# A helical minibinder against a bacterial DUF433 protein

The surface this binder covers on its target, a bacterial DUF433 domain-containing protein, combines charged loops with helices that expose aliphatic and aromatic side chains. The 85-residue minibinder lays helix 3 across it, flanked by helices 2 and 4.

Target sequence: MEVVSKNYISIDPEICSGKPHIVGRRITVPQIAIWHEFMGKSADEIATEYDLSLSEVYAGLVYYFDHRQEMDDLIAESESLVSALIQNTPSKIKLSNSAA

Starting binder: SALKLGIKFMKIAVKKGAEKGDQAFDKEYERLKKEDPNAAKTLEKMRDILVAFQKIVLKKAKSKKERKRLLKEDAKKLIKAFEAH

Here is the predicted structure of the unmutated complex.
């Protein structure tokens, strides 16, 4: 079997804490999902604001929907961290991976 | 330090609005990536937290005006939490 696709999305433990992201950028699939699916920004708006091609934006959305549970879990983890930081709850503040 | 610079930059982004703040993050990230990759990683994580924060505020706010107010008020708490570290 031959894999035939252009690689828009990469995973690297040293980039974006291992989150799926646009190749060559530090814009993650969860971030694109938040902008498009939850904040209501169009793909054109996202492409313009972050200097991405439409192909990159749509590839991020394709990855998001193909891995919906995993991506939603990452979003929830980030939201839990935000809530803990605002409430200053030490047991929920974990920045160790990003600090490395 | 890069952390203090990132926090100062987040304060400006919150004060000037989401769109202008996002543009400023992109410019500073690209500059830091070339000058200090470790600082860019820190700014990268802070950006991820900021984007998740915007989502939380959107669920809480009942209008565009309330969204802007909550972004400003809750961002101060987030910035203070980073400054305490």
């Amino acid at each position: 079997m031959e894999v035939v696709s252009k690689n828009y999305i990469s995973i690297d433990p040293e980039i974006c804490s291992g989150k799926p992201h646009i190749v060559g950028r530090r814009i993650t699939v969860p971030q694109i999902a938040i902008w498009h699916e939850f904040m209501g920004k169009s793909a054109d708006e996202i492409a313009t604001e972050y200097d991405l091609s439409l192909s990159e934006v749509y590839a991020g959305l394709v990855y998001y929907f193909d891995h919906r549970q995993e991506m939603d879990d990452l979003i929830a983890e980030s939201e839990s961290l935000v809530s803990a930081l605002i409430q200053n709850t030490p047991s929920k503040i974990k920045l160790s991976n990003s600090a490395a | 330090s890069a952390l203090k610079l990132g926090i100062k930059f987040m304060k400006i982004a919150v004060k000037k609005g989401a769109e202008k703040g996002d543009q400023a993050f992109d410019k500073e990230y690209e500059r830091l990536k070339k000058e200090d990759p470790n600082a860019a990683k820190t700014l990268e994580k802070m950006r991820d937290i900021l984007v998740a924060f915007q989502k939380i505020v959107l669920k809480k706010a009942k209008s565009k005006k309330e969204r802007k107010r909550l972004l400003k008020e809750d961002a101060k708490k987030l910035i203070k939490a980073f400054e305490a570290h």

All structures and binding effects here are computed predictions, not measurements. Each trial mutates the template, meaning the best design so far, and is compared with it. Target residues are labelled as such; all other residues, and all mutations, are the binder's.

## Helix 3 and its neighbours

In trial 1, from what the model says, K41T, E44R and K55R likely diminish binding greatly. In the template, K41 only grazes target E14, E44 forms a salt bridge with target R26, and K55 pairs with target E79. The variant has no reliable pose, but an arginine at 44 plausibly turns attraction to target R26 into repulsion.

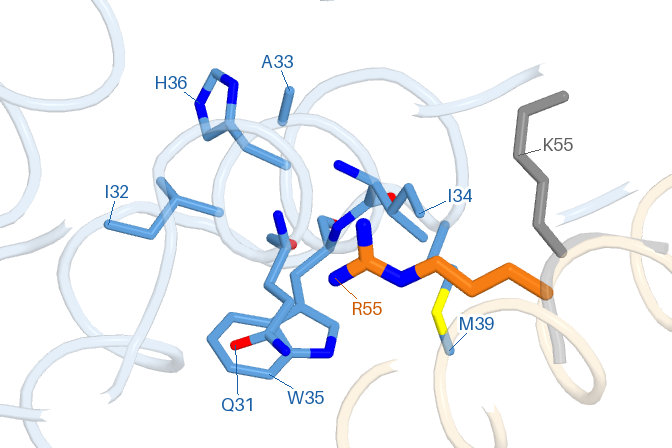
K55R overlaid on the template's pose near target I34, W35 and M39, with the old side chain gray, the new one orange and target residues blue. The close-ups each come from a single predicted structure, whose polar contacts are dashed; the text goes by what most predictions agree on, which may be fewer bonds.

Given E44L and Q54W in trial 2, the model expects weaker binding. Leucine cannot reproduce E44's salt bridge or its hydrogen bond to the backbone of target C16, and tryptophan adds bulk where Q54 meets target M39. The variant's placement is uncertain, and either change could be responsible.

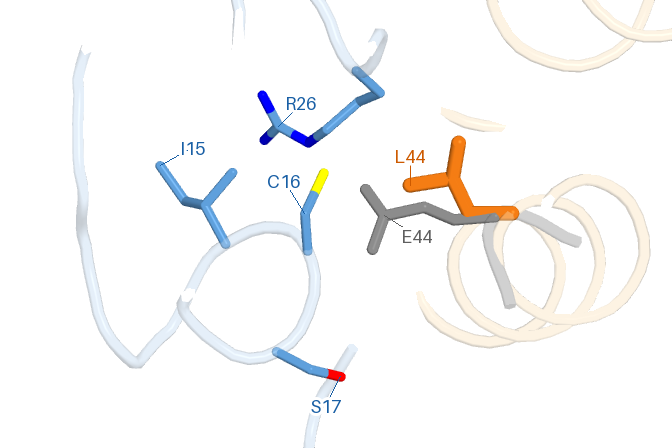
E44L beside target C16 and R26.

The binder bearing D22I and V51H, trial 3, falls far below the template in predicted binding. D22 hydrogen-bonds to target Y50, while V51 nestles against target Q31, I34 and W35. No dependable pose emerges; the missing acid or a polar ring in that largely hydrophobic site may be the cause.

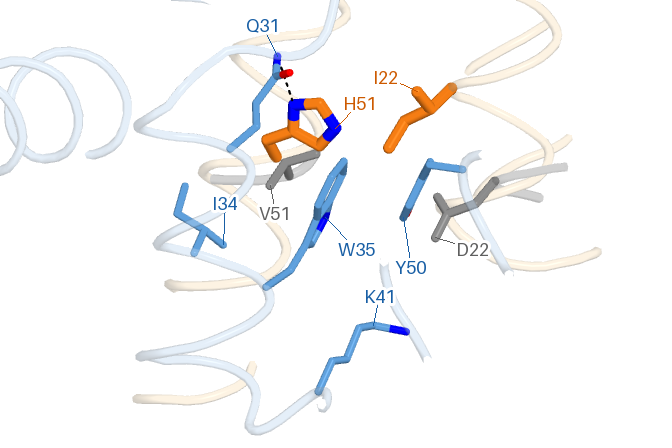
V51H and D22I with target Q31, I34, W35 and Y50.

## The hydrophobic strip at target V82, L85 and I86

In trial 4, the predicted effect of F53L and H85Q is improved binding, and both are carried forward. F53 touches target V82 and I86, whereas leucine keeps only the former; glutamine gives up H85's contact with target I93. Elsewhere, K59 gains a salt bridge to target E79, while I49 and A81 leave target L85. The smaller residue at 53 may let the helices settle differently, though neither mutation is tested alone.

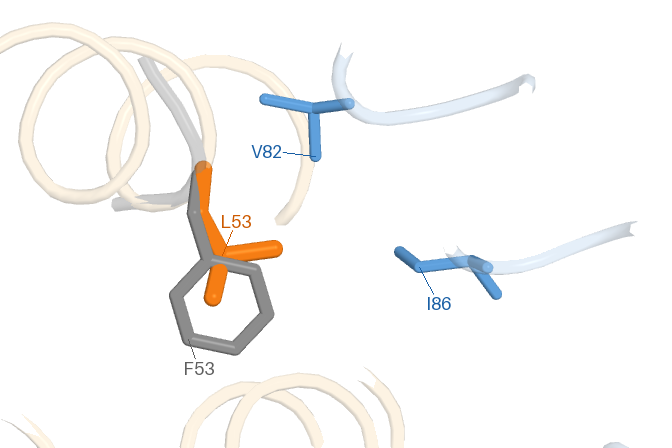
F53L beside target V82 and I86.

According to the model, L53F and L78F in trial 5 likely weaken binding sharply. The restored F53 reaches target I86 again, but where L78 spans target V82, L85 and I86, F78 meets only target L85. D74 also loses target I86, suggesting that the added rings disturb the seating of helix 4.

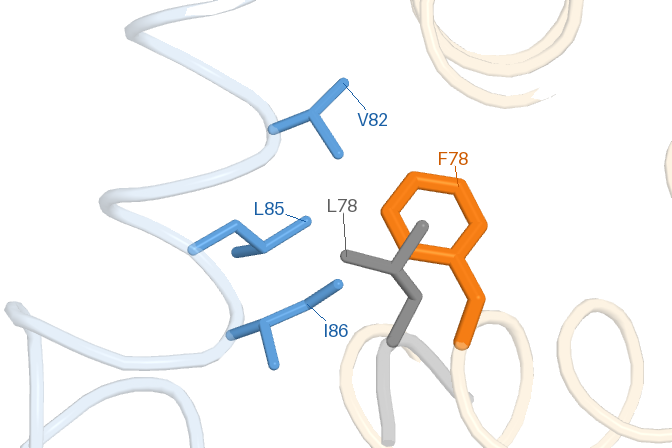
L78F with target V82, L85 and I86.

## The middle of helix 3

With D22F and D48H in trial 6, the model expects diminished binding. F22 rests against target W35 and Y50 but cannot hydrogen-bond to the tyrosine. H48 touches target C16 and A100, replacing aspartate's salt bridge to target K19 and hydrogen bond to target S78. The new packing apparently does not repay the lost polar bonds.

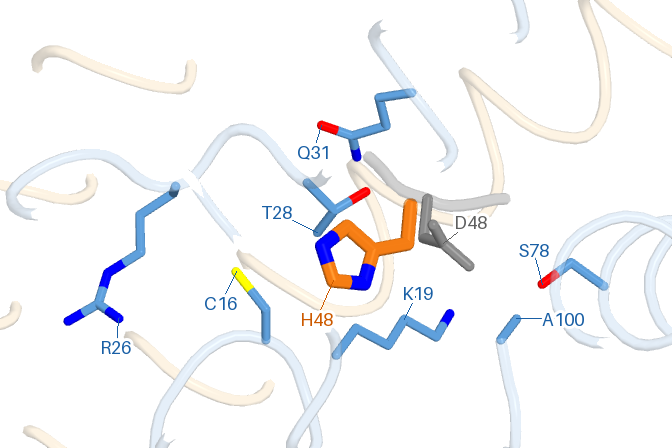
D48H among target C16, K19, S78 and A100.

Trial 7's binder, bearing V51L and L78F, is predicted to underperform the template badly. It enlarges the side chain facing target Q31, I34 and W35 and repeats the ring at 78. With no trustworthy pose the cause stays open, although L78F is shared with trial 5.

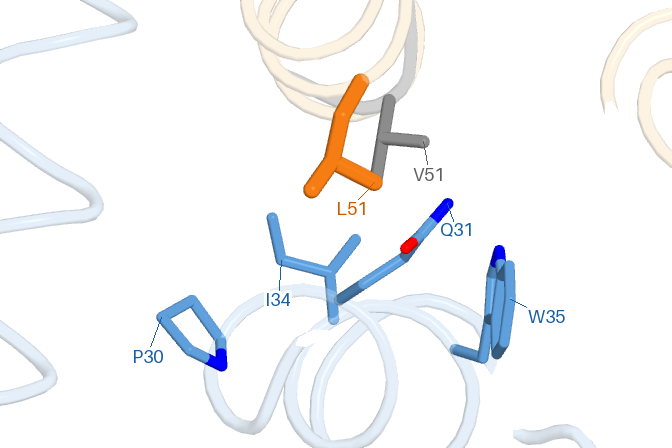
V51L against target Q31, I34 and W35.

In trial 8, the computed effect of D48V, L53M and K77T is much reduced binding. Valine cannot pair with target K19 as D48 does, and the other mutations alter residues resting on target V82 and I86. The model cannot place this variant securely, so blaming the lost charge is an inference.

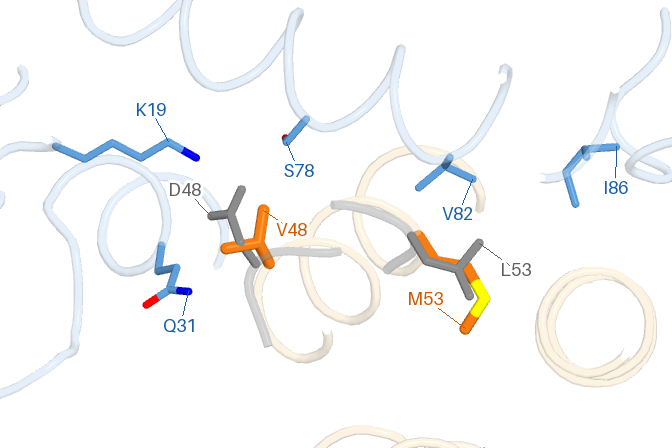
D48V and L53M with target K19, S78 and V82.

From what the model says, D48T and K55M in trial 9 likely diminish binding severely. T48 only brushes target K19, Q31 and S78. M55 preserves lysine's packing against target I34, F38, I75 and E79, but not its salt bridge to the glutamate. Filling the space seems insufficient without the charges.

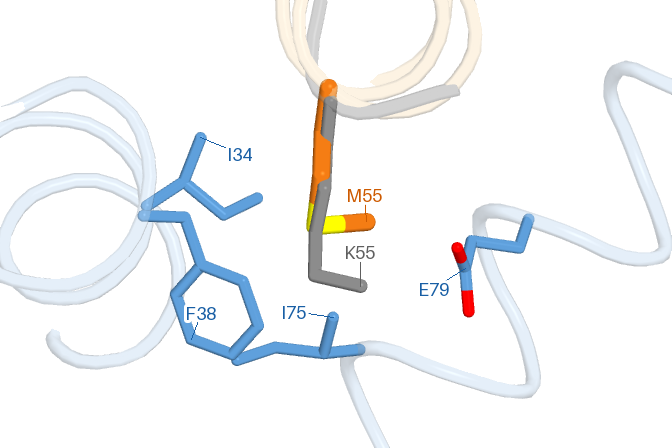
K55M amid target I34, F38, I75 and E79.

Given E44M and D48Q in trial 10, expected binding is far weaker. The acids that pair with target R26 and K19 both become neutral, and no convincing pose results. Glutamine can still hydrogen-bond, which hints that charge itself matters beside these basic loops.

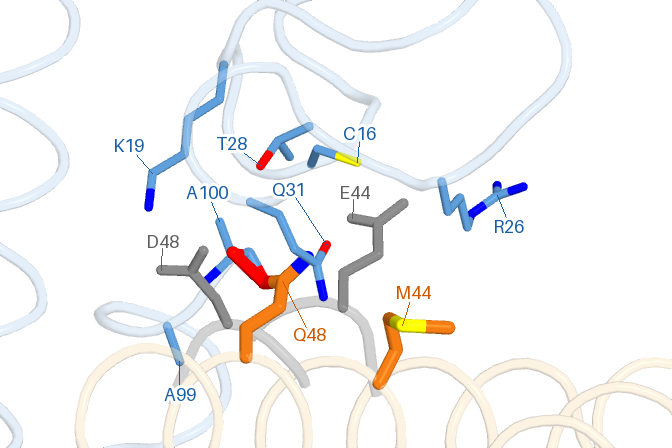
D48Q and E44M near target C16, K19 and R26.

## Helices 2 and 3 along the target's loops and helices

The binder bearing D26Q, N38E and L58M, trial 11, outperforms the template in predicted binding and replaces it. Q26 gives up a salt bridge to target R25, position 38 has no lasting contact before or after, and M58 keeps target M39 but leaves target F38. A81 regains target L85, and E19 loses both a repulsion from target E49 and a salt bridge to target K41. These mixed changes do not clearly explain the gain.

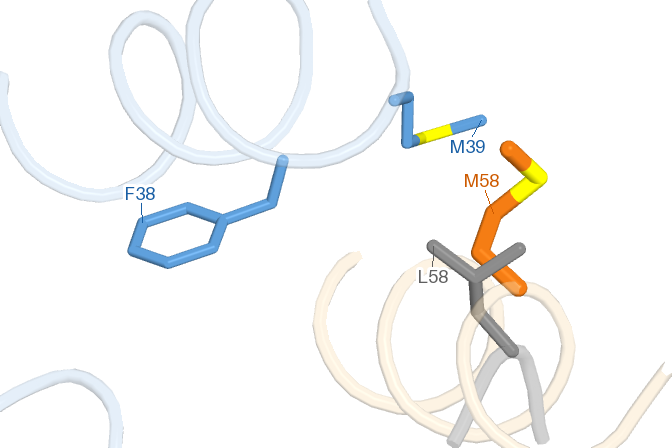
L58M beside target F38 and M39.

In trial 12, the modelled effect of E44V and D74A is a large drop in binding. Valine lacks the carboxylate that engages target C16 and R26, and alanine shortens a side chain lying against target I86. The pose is unresolved, but the result matches the other replacements of E44.

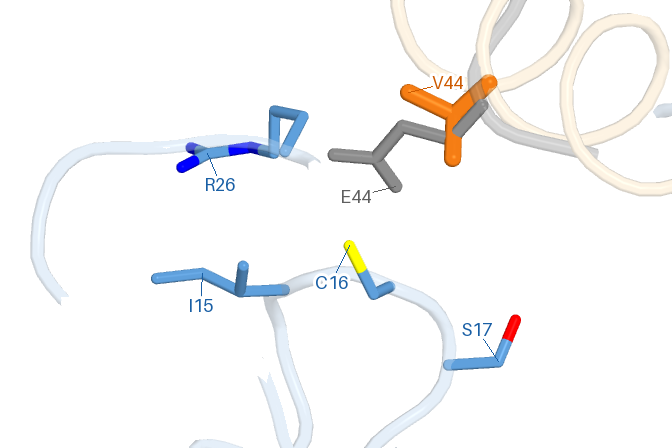
E44V overlaid on the template's pose near target C16 and R26.

By the model's account, D48H and I56A in trial 13 likely weaken binding greatly. In this template, D48 bonds to target K19, Q31 and S78, and I56 covers target E79 and V82. The variant cannot be placed reliably; trimming isoleucine to a methyl group may compound the loss of the acid.

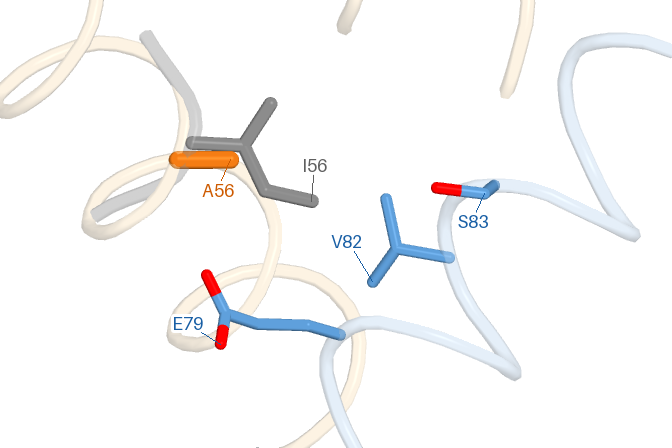
I56A overlaid on the template's pose near target E79 and V82.

Given Y29I alone in trial 14, the model expects improved binding, and this becomes the template. Isoleucine loses tyrosine's hydrogen bond to target R26 but still lies against it. D22 regains its hydrogen bond to target Y50, Q23 bonds to the backbone of target E49, and E30 pairs with target R25. The smaller side chain may let helix 2 sit more snugly.

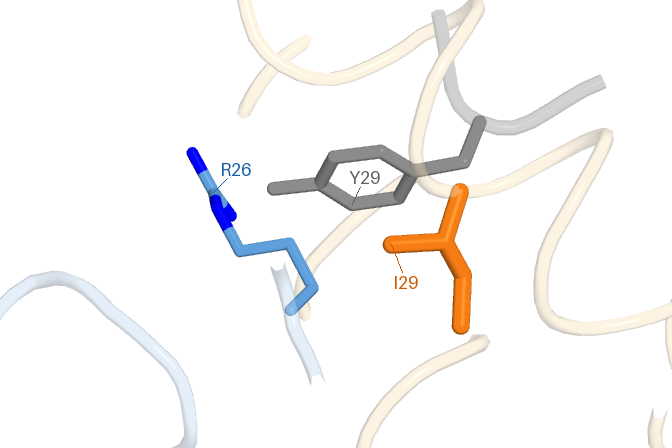
Y29I beside target R26.

## Around target R26, W35 and E49

The binder bearing Q23T, E30Y and L78N, trial 15, is predicted to do far worse than the template. Q23 reaches target E49 and Y50, E30 engages target R25 and R26, and L78 covers target L85 and I86. No clear pose is found; losing helix 2's polar links or putting an amide on the hydrophobic strip could each contribute.

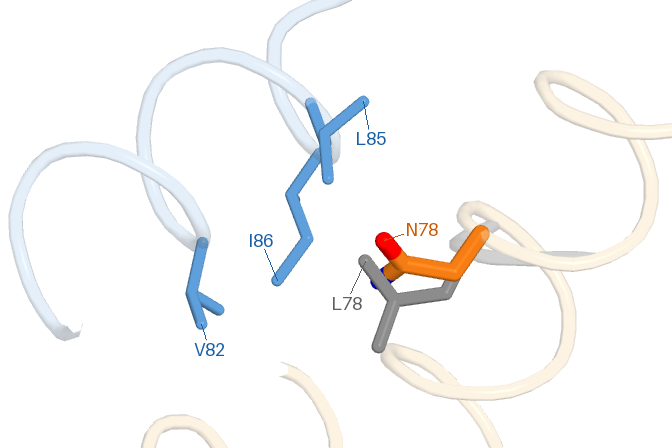
L78N overlaid on the template's pose near target V82, L85 and I86.

In trial 16, R47W and V51M leave predicted binding comparable to the template's, and neither is kept. W47 trades arginine's hydrogen bond to the backbone of target R26 for packing on target Q31 and W35, while M51 retains valine's partners. The added packing may offset hydrogen bonds also lost at D22, Q23 and D48. Size at 51 alone therefore seems unlikely to explain trials 3 and 7.

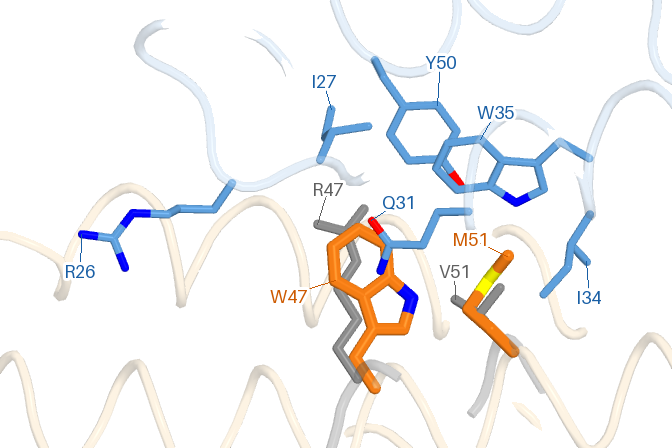
R47W and V51M with target R26, Q31, I34 and W35.

The model indicates that I29R, E30D and M58F in trial 17 likely diminish binding greatly. R29 brings a positive charge against target R26, and the shorter D30 loses glutamate's salt bridge to target R25 and backbone bond to target R26. These costs plausibly outweigh any benefit from F58 reaching target F38 as well as target M39.

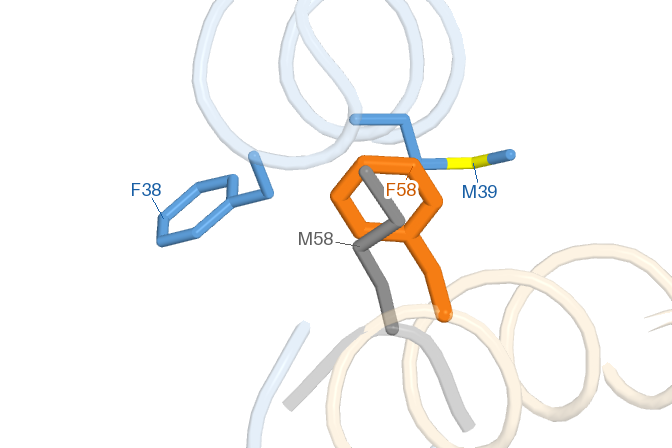
M58F beside target F38 and M39.

Given E19K, Q23K and T42I in trial 18, the model expects essentially unaltered binding, so the template stays. K19 turns repulsion from target E49 into a salt bridge, but K23 loses glutamine's bond to that residue's backbone, and I42, like threonine, only skims target L95. Gain and loss may cancel.

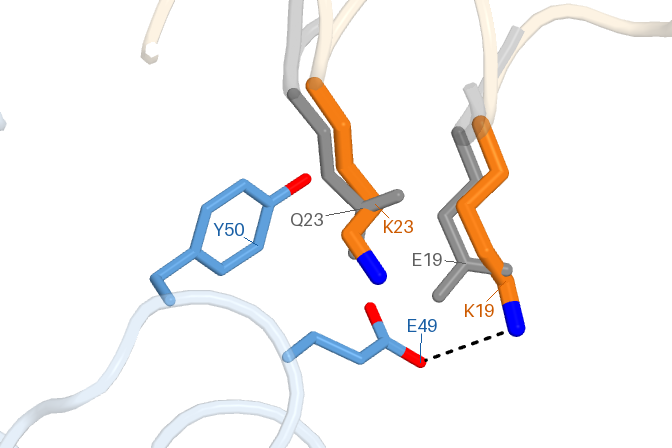
E19K and Q23K near target E49 and Y50.

## The whole interface

The best design overall comes from trial 14 and carries D26Q, Y29I, N38E, F53L, L58M and H85Q. It is predicted to bind far better than the start, with a confidently modelled interface.

Final binder: SALKLGIKFMKIAVKKGAEKGDQAFQKEIERLKKEDPEAAKTLEKMRDILVALQKIVMKKAKSKKERKRLLKEDAKKLIKAFEAQ

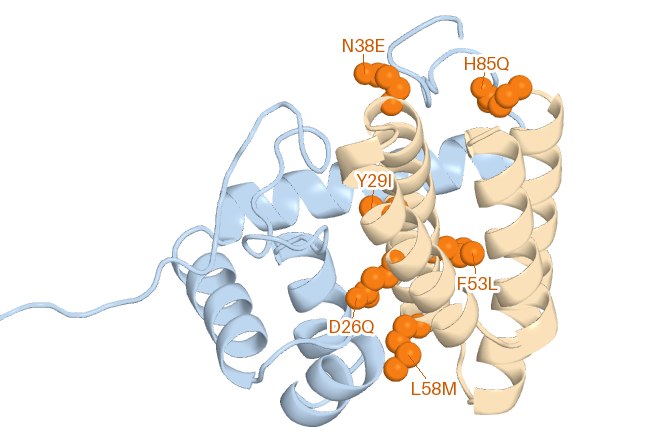
The final complex, with the target pale blue, the binder pale orange and side chains that differ from the start as orange spheres.

The predictions favor matched charges on helix 3: E44 against target R26, D48 against target K19, and K55 pairing with target E79 while lying along target I34, F38 and I75. Around them, they favor nonaromatic hydrophobic side chains: valine or methionine at 51, L53 and I56 on target V82, M58 on target M39, and L78 on target L85 and I86. On helix 2, they favor isoleucine at 29, flanked by polar D22, Q23 and E30 reaching target Y50, E49 and R25.

They disfavor removing the acids at 44 and 48, putting phenylalanine or asparagine at 78, and placing arginine at 29 or 44 beside target R26. Only Y29I is tested alone, so the other preferences are inferred from combined mutations.